Designing an antibody against a Trametes cubensis lectin

The target is a lectin, or carbohydrate-binding protein, from Trametes cubensis; this sequence may be one domain of it: MSGRFVVVNNSSAPVYAFVSKYSYAQGSDAWYSIPAGAADVWARDNWELIAFTIGDDNRAGVYVKVNKTVIYNSISDLVIVN

The starting antibody Fv, numbered sequentially along each chain, is: VH: EVQLVQSGAEVKKPGASVKVSCKASGYTRNDGFFYWVRQAPGQGLEWIGEIDQAGGKANFNEKFKSRATLTVDTSTSTAYLELSSLRSEDTAVYYCARRAFFDYWGQGTLVTVSS VL: DIQMTQSPSSLSASVGDRVTITCKASQNINGLLAWFQQKPGKAPKGLIRSFGGLESGVPSRFSGSGSGTDFTLTISSLQPEDFATYYCQQEYSYPWTFGQGTKVEIK

The site spans strands carrying the target's Arg4, Val6, Val8, Asp40 and Val41, and loops carrying Ser2, Tyr24, Asp45 and Asn82. Every structure and binding verdict here comes from computation, not experiment. Each step is compared with the baseline, the best design so far, and its substitutions are dropped unless a new baseline is declared.

What do heavy-chain R29W and light-chain Y92W and W96D do together? They are expected to hurt badly. Originally, heavy-chain Arg29 forms a salt bridge with target Asp40, light-chain Tyr92 hydrogen-bonds to target Asn82, and light-chain Trp96 rests against target Arg4. The variant cannot be placed reliably, and no single substitution can be blamed.

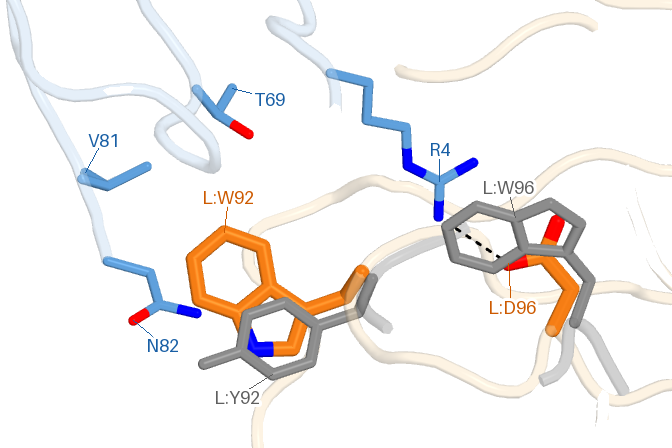
Light-chain Y92W and W96D near target Arg4, Thr69, Val81 and Asn82, with old side chains gray, new ones orange and target residues blue. Throughout, dashed lines are the polar contacts of just the one model drawn; the discussion ignores those that don't recur across predictions.

How do heavy-chain F101D and F102I fare? The design is less likely to bind, by the model. Neither CDR-H3 phenylalanine holds the target steadily, yet the pose becomes uncertain without them. They may support the loop's shape.

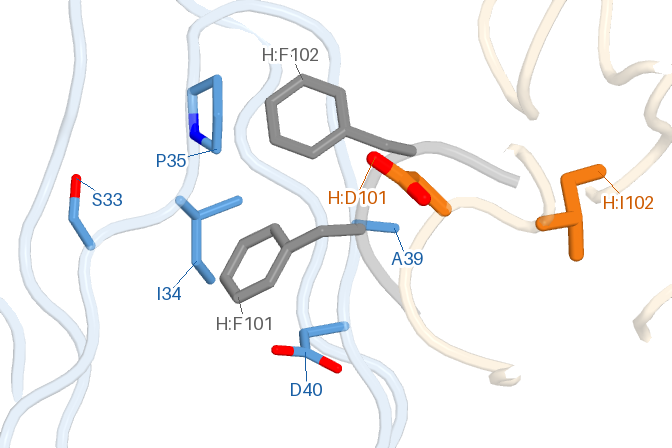
Heavy-chain F101D and F102I, laid onto the earlier pose, near target Pro35, Ala39 and Asp40.

What about heavy-chain F33A with light-chain N30R and L32H? Binding becomes much less likely, by the model, with no dependable pose. Heavy-chain Phe33 covers target Arg4, Val41 and Ala43, while the light-chain residues only graze the target. Losing the ring is a plausible but unisolated cause.

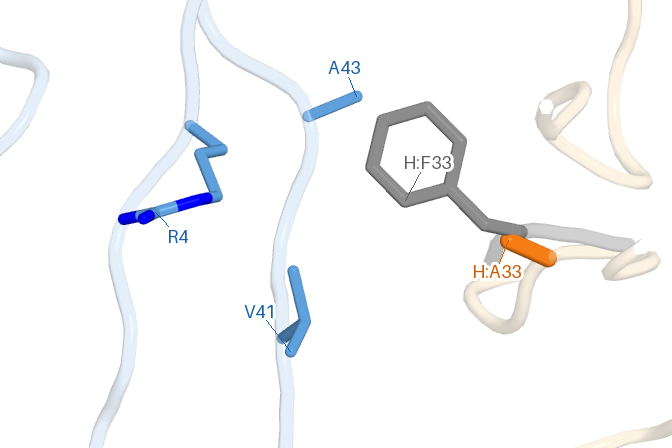
Heavy-chain F33A, laid onto the earlier pose, near target Arg4, Val41 and Ala43.

How does light-chain W96F do alone? It is expected to hurt. Phenylalanine still meets target Arg4, but heavy-chain Ala100 loses target Asp40. The larger tryptophan may better support the neighboring loop.

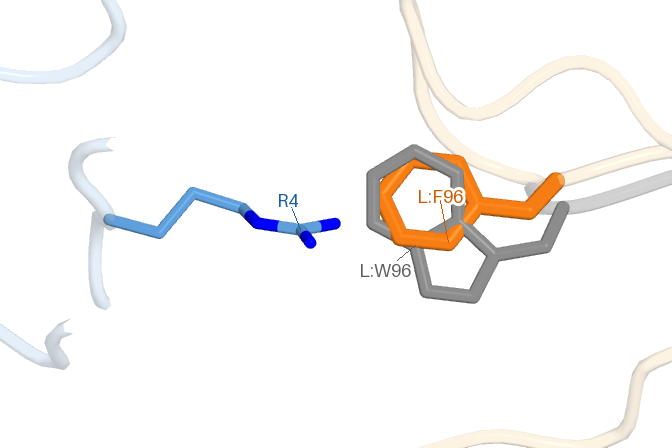
Light-chain W96F beside target Arg4.

What follows from heavy-chain F101K? The model makes binding less likely. Unlike phenylalanine, lysine reaches target Pro35 and makes a backbone hydrogen bond with Ala39. Meanwhile, heavy-chain Lys57 loses its packing against target Tyr24. These mixed changes do not clearly explain the decline.

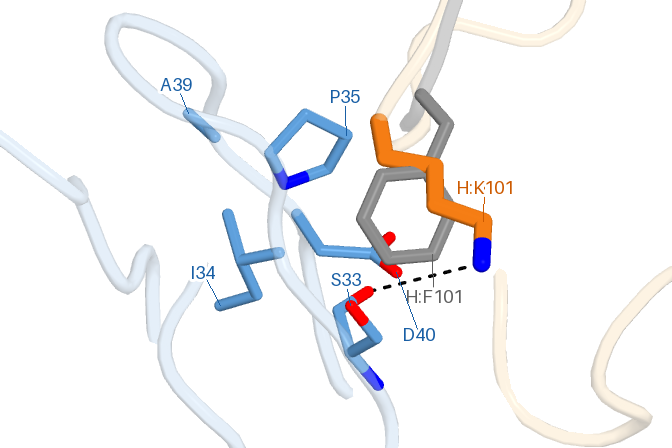
Heavy-chain F101K near target Pro35, Ala39 and Asp40.

And heavy-chain F101Y with light-chain Y92L? This pair is expected to hurt. Heavy-chain Tyr101 gains the same contacts as the lysine. Light-chain Leu92 still touches target Asn82 but, lacking a hydroxyl, loses the hydrogen bond. Either substitution could be responsible.

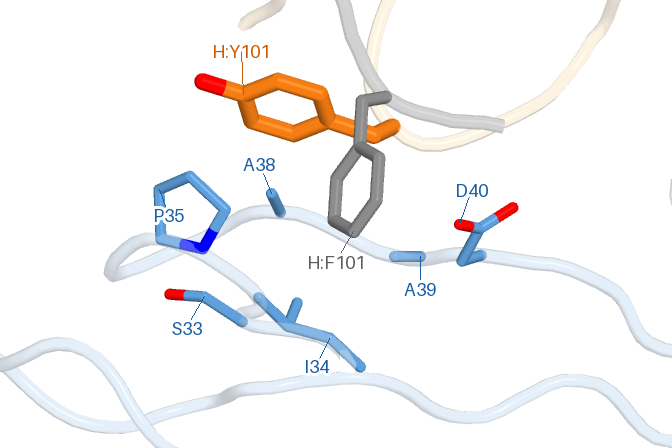
Heavy-chain F101Y near target Pro35, Ala38 and Ala39.

What does heavy-chain N30D do? The design is about as likely to bind as before, by the model. Asparagine brushes target Ser28, whereas aspartate hydrogen-bonds to target Tyr32. A new bond need not bring a gain, perhaps because water serves these groups equally well.

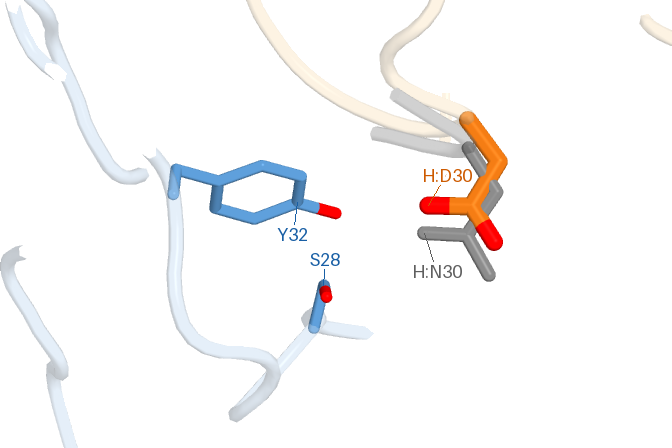
Heavy-chain N30D near target Ser28 and Tyr32.

How do heavy-chain K57R and light-chain E91R and Y94A fare? They are expected to help, and become the new baseline. Heavy-chain Arg57 keeps lysine's salt bridge to target Asp45. Light-chain Arg91 has no lasting target contact, and light-chain Ala94 gives up target Met1. Elsewhere, heavy-chain Glu50 gains a salt bridge to target Arg4, which the old light-chain Glu91 grazed, and heavy-chain Phe101 reaches target Ala39. The benefit may be indirect, and credit belongs to the set.

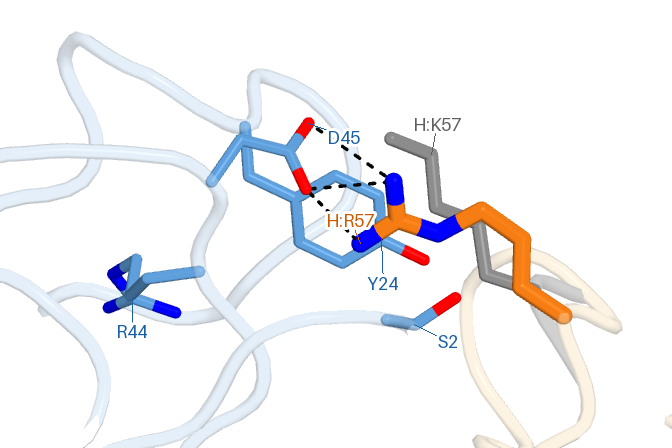
Heavy-chain K57R near target Ser2, Tyr24 and Asp45.

What happens with heavy-chain R29I and F33N? A large drop in the chance of binding is predicted, and the pose is unresolved. Isoleucine cannot reproduce arginine's salt bridge to target Asp40 or its hydrogen bond to the Val41 backbone. Asparagine offers little of phenylalanine's nonpolar surface. Either loss could matter.

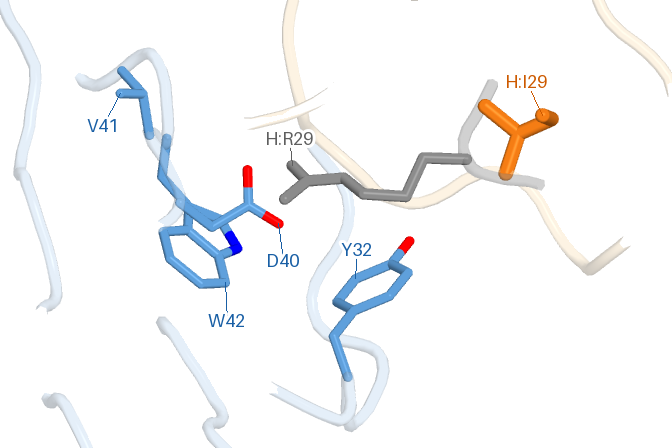
Heavy-chain R29I near target Tyr32, Asp40, Val41 and Trp42.

What about heavy-chain N59D with light-chain A94I? This design is more likely to bind, by the model, and becomes the baseline. Heavy-chain Asp59 retains asparagine's hydrogen bond to the target's Ser2 backbone, bonds further with that serine, and forms a salt bridge with Arg4. Light-chain Ile94 reaches target Met1, which alanine did not. Both charge pairing and nonpolar bulk may contribute.

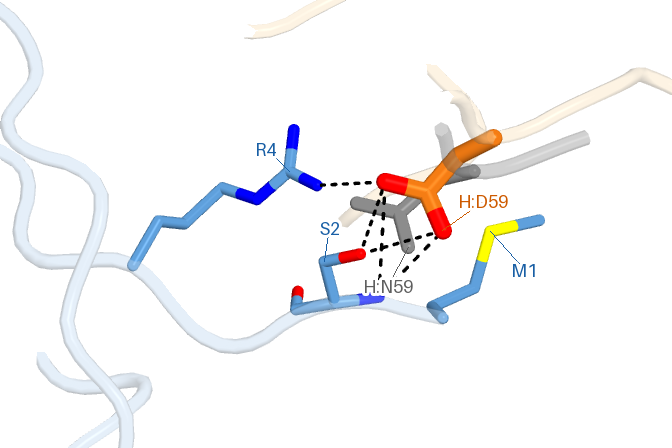
Heavy-chain N59D near target Met1, Ser2 and Arg4.

Where do heavy-chain D52N, D59M and F101V lead? They are expected to hurt greatly. Heavy-chain Asn52 keeps the hydrogen bond to target Tyr24, but heavy-chain Met59 merely leans on target Arg4, and heavy-chain Glu50 loses its salt bridge too. Heavy-chain Val101 leaves target Val6 and Val41, where phenylalanine had settled, for Pro35. Both polar and nonpolar losses are suspects.

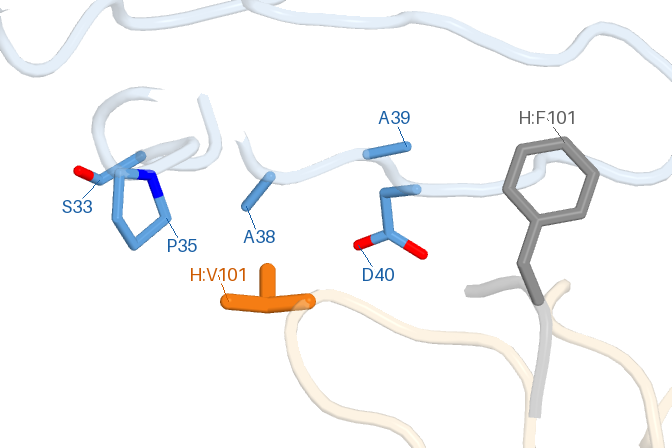
Heavy-chain F101V, with the old binder laid onto the new pose, near target Pro35, Ala38 and Ala39.

How do heavy-chain R57K and F101Y fare with light-chain R91E? By the model, binding is far less likely. Heavy-chain Lys57 keeps target Asp45 but loses Ser2, and heavy-chain Tyr101 keeps target Val6 but loses Ala39 and Val41. Neither residue at light-chain 91 steadily touches the target. Tyrosine's hydroxyl may suit the nonpolar patch poorly, though this step cannot separate the causes.

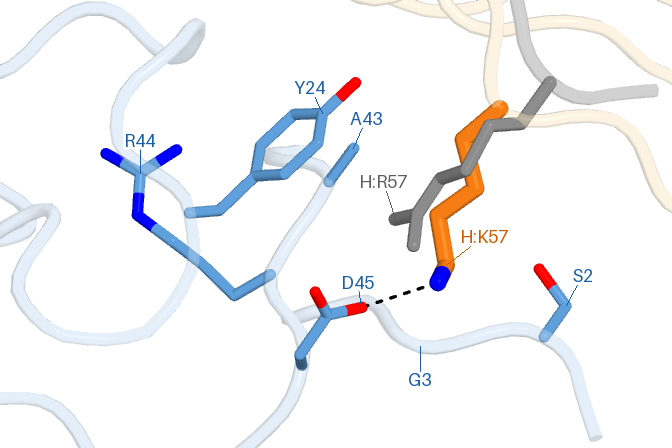
Heavy-chain R57K near target Ser2, Tyr24 and Asp45.

What does heavy-chain D59I do alone? It is expected to hurt severely. Isoleucine only skims target Arg4, losing aspartate's salt bridge and its hydrogen bonds to Ser2. Heavy-chain Phe33 also slips off target Arg4. This position appears to need a polar side chain, preferably acidic.

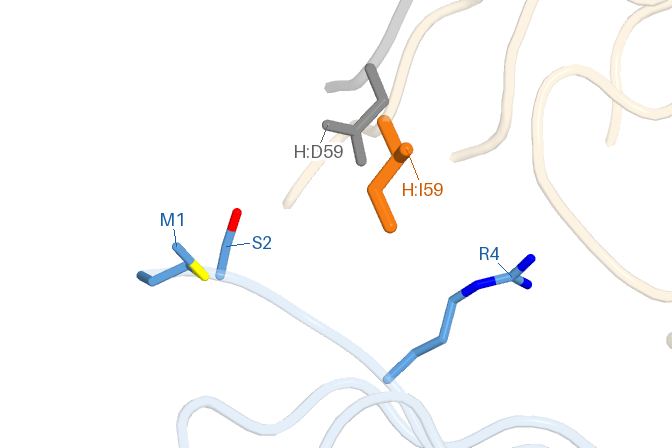
Heavy-chain D59I near target Met1, Ser2 and Arg4.

And light-chain F51V? It leaves the design less likely to bind, by the model. The CDR-L2 phenylalanine lies against target Val8, Asn10 and Ile71, while valine makes no stable contact. It is probably too short to reach this largely nonpolar patch.

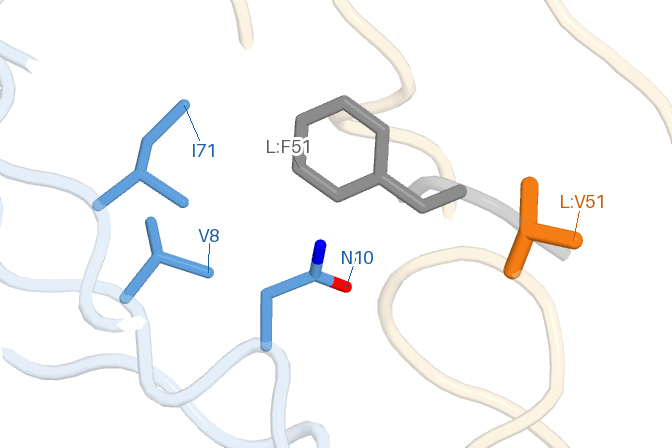
Light-chain F51V near target Val8, Asn10 and Ile71.

What comes of heavy-chain F33Y with light-chain Y92W? The pair is expected to hurt. Heavy-chain Tyr33 keeps target Val41 and Ala43 but loses Arg4, and light-chain Trp92 touches target Asn82 as tyrosine did. Light-chain Asn30 also loses target Val81. The extra bulk of either substitution may disturb the fit.

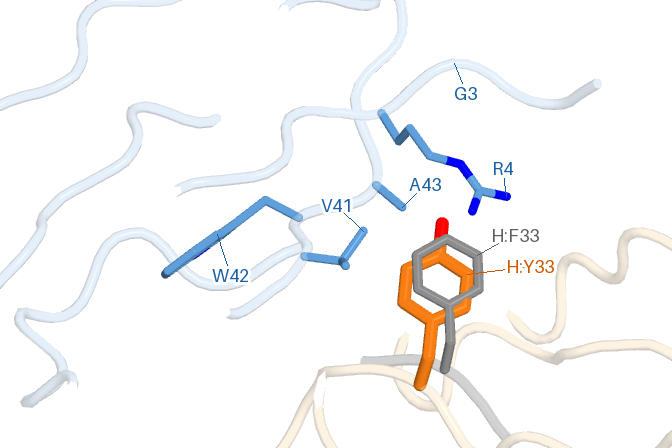
Heavy-chain F33Y near target Arg4, Val41 and Ala43.

How does heavy-chain R57K do alone? It is expected to help, and becomes the baseline. Lysine gives up target Ser2 but keeps Tyr24 and the Asp45 salt bridge, now also nestling against that aspartate, perhaps a closer fit. Light-chain Ile94 shifts from target Met1 to Arg4. The earlier loss involving R57K therefore probably stems from heavy-chain F101Y, light-chain R91E or both.

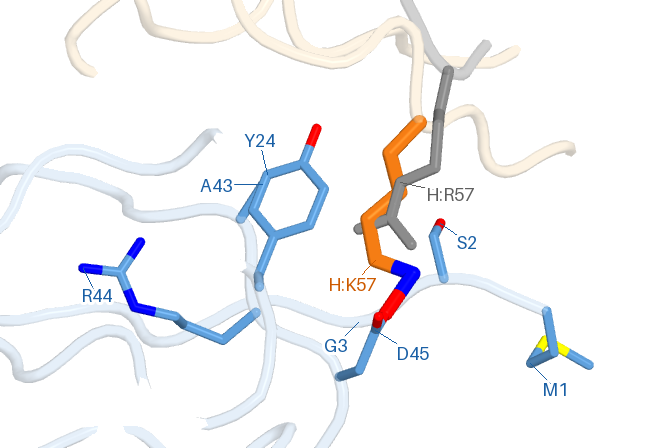
Heavy-chain R57K near target Ser2, Tyr24 and Asp45.

What about heavy-chain K57I with light-chain Y92T and I94E? The model makes binding much less likely. Heavy-chain Ile57 touches target Tyr24 but cannot pair with Asp45. Light-chain Thr92 scarcely reaches target Asn82, and light-chain Glu94 loses target Arg4 despite their opposite charges. Light-chain Trp96 loses that arginine too. The causes cannot be separated.

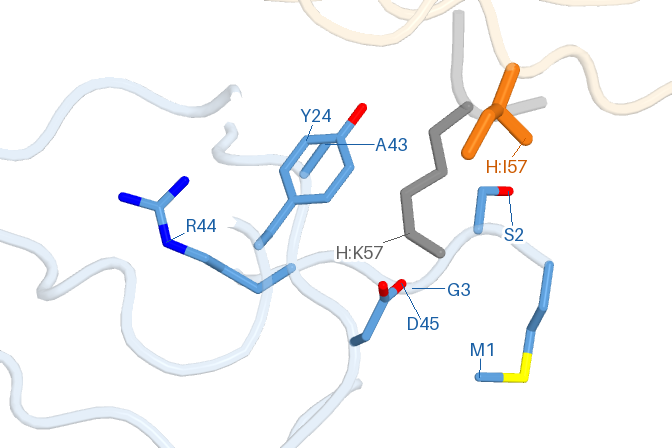
Heavy-chain K57I near target Tyr24 and Asp45.

How do light-chain N30M, R49I and I94Y fare? They are expected to hurt substantially. Light-chain Met30 loses target Val81. At light-chain framework position 49, isoleucine still touches target Gly37 and Ala38 but lacks arginine's hydrogen bond to the Ala36 backbone. Light-chain Tyr94 trades target Arg4 for Met1. Any of these changes may contribute.

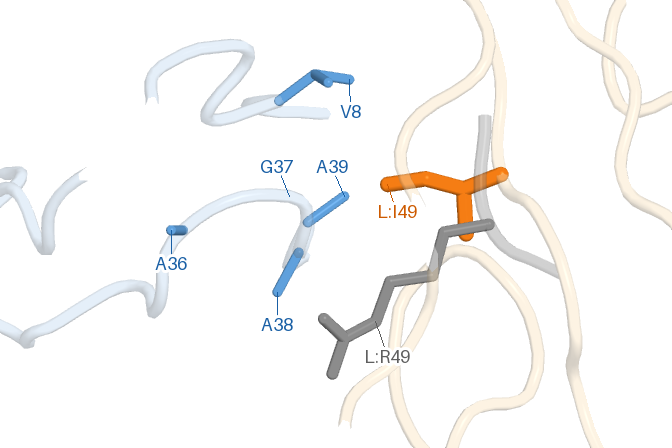
Light-chain R49I near target Ala36, Gly37 and Ala38.

The best design carries heavy-chain N59D and light-chain E91R and Y94I, with heavy-chain 57 back at lysine. By the model, it is far more likely to bind than the start, and its interface is confidently predicted: VH: EVQLVQSGAEVKKPGASVKVSCKASGYTRNDGFFYWVRQAPGQGLEWIGEIDQAGGKADFNEKFKSRATLTVDTSTSTAYLELSSLRSEDTAVYYCARRAFFDYWGQGTLVTVSS VL: DIQMTQSPSSLSASVGDRVTITCKASQNINGLLAWFQQKPGKAPKGLIRSFGGLESGVPSRFSGSGSGTDFTLTISSLQPEDFATYYCQQRYSIPWTFGQGTKVEIK

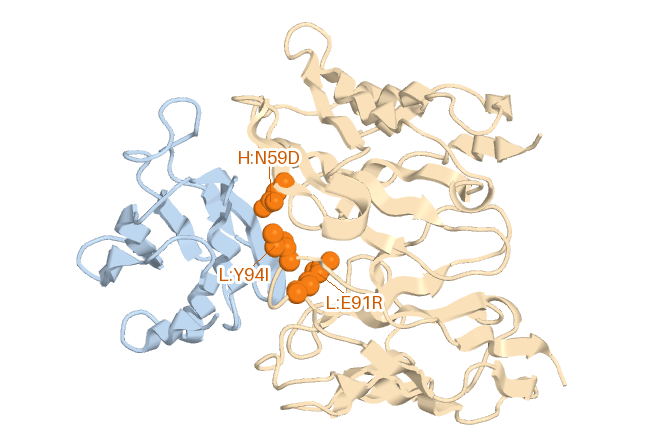
The final complex, with the target pale blue, the binder pale orange and side chains differing from the start as orange spheres.

What does this target want from a binder? The predictions favor matched charges: heavy-chain Asp59 and Glu50 against target Arg4, heavy-chain Lys57 against Asp45, and heavy-chain Arg29 and Arg99 against Asp40. They also favor aromatic cover, with light-chain Trp96 on target Arg4, light-chain Phe51 on Val8 and Ile71, and heavy-chain Phe33 and Phe101 around Val41. Light-chain Arg49, Arg91, Tyr92 and Ile94 belong to the preferred design, though none is tested alone.

The predictions argue against nonpolar residues at heavy-chain 59, smaller side chains at light-chain 51 and 96, and replacing heavy-chain Phe101. Combinations altering heavy-chain Arg29 or Phe33 also fare poorly, and an added hydrogen bond alone does not assure a predicted gain.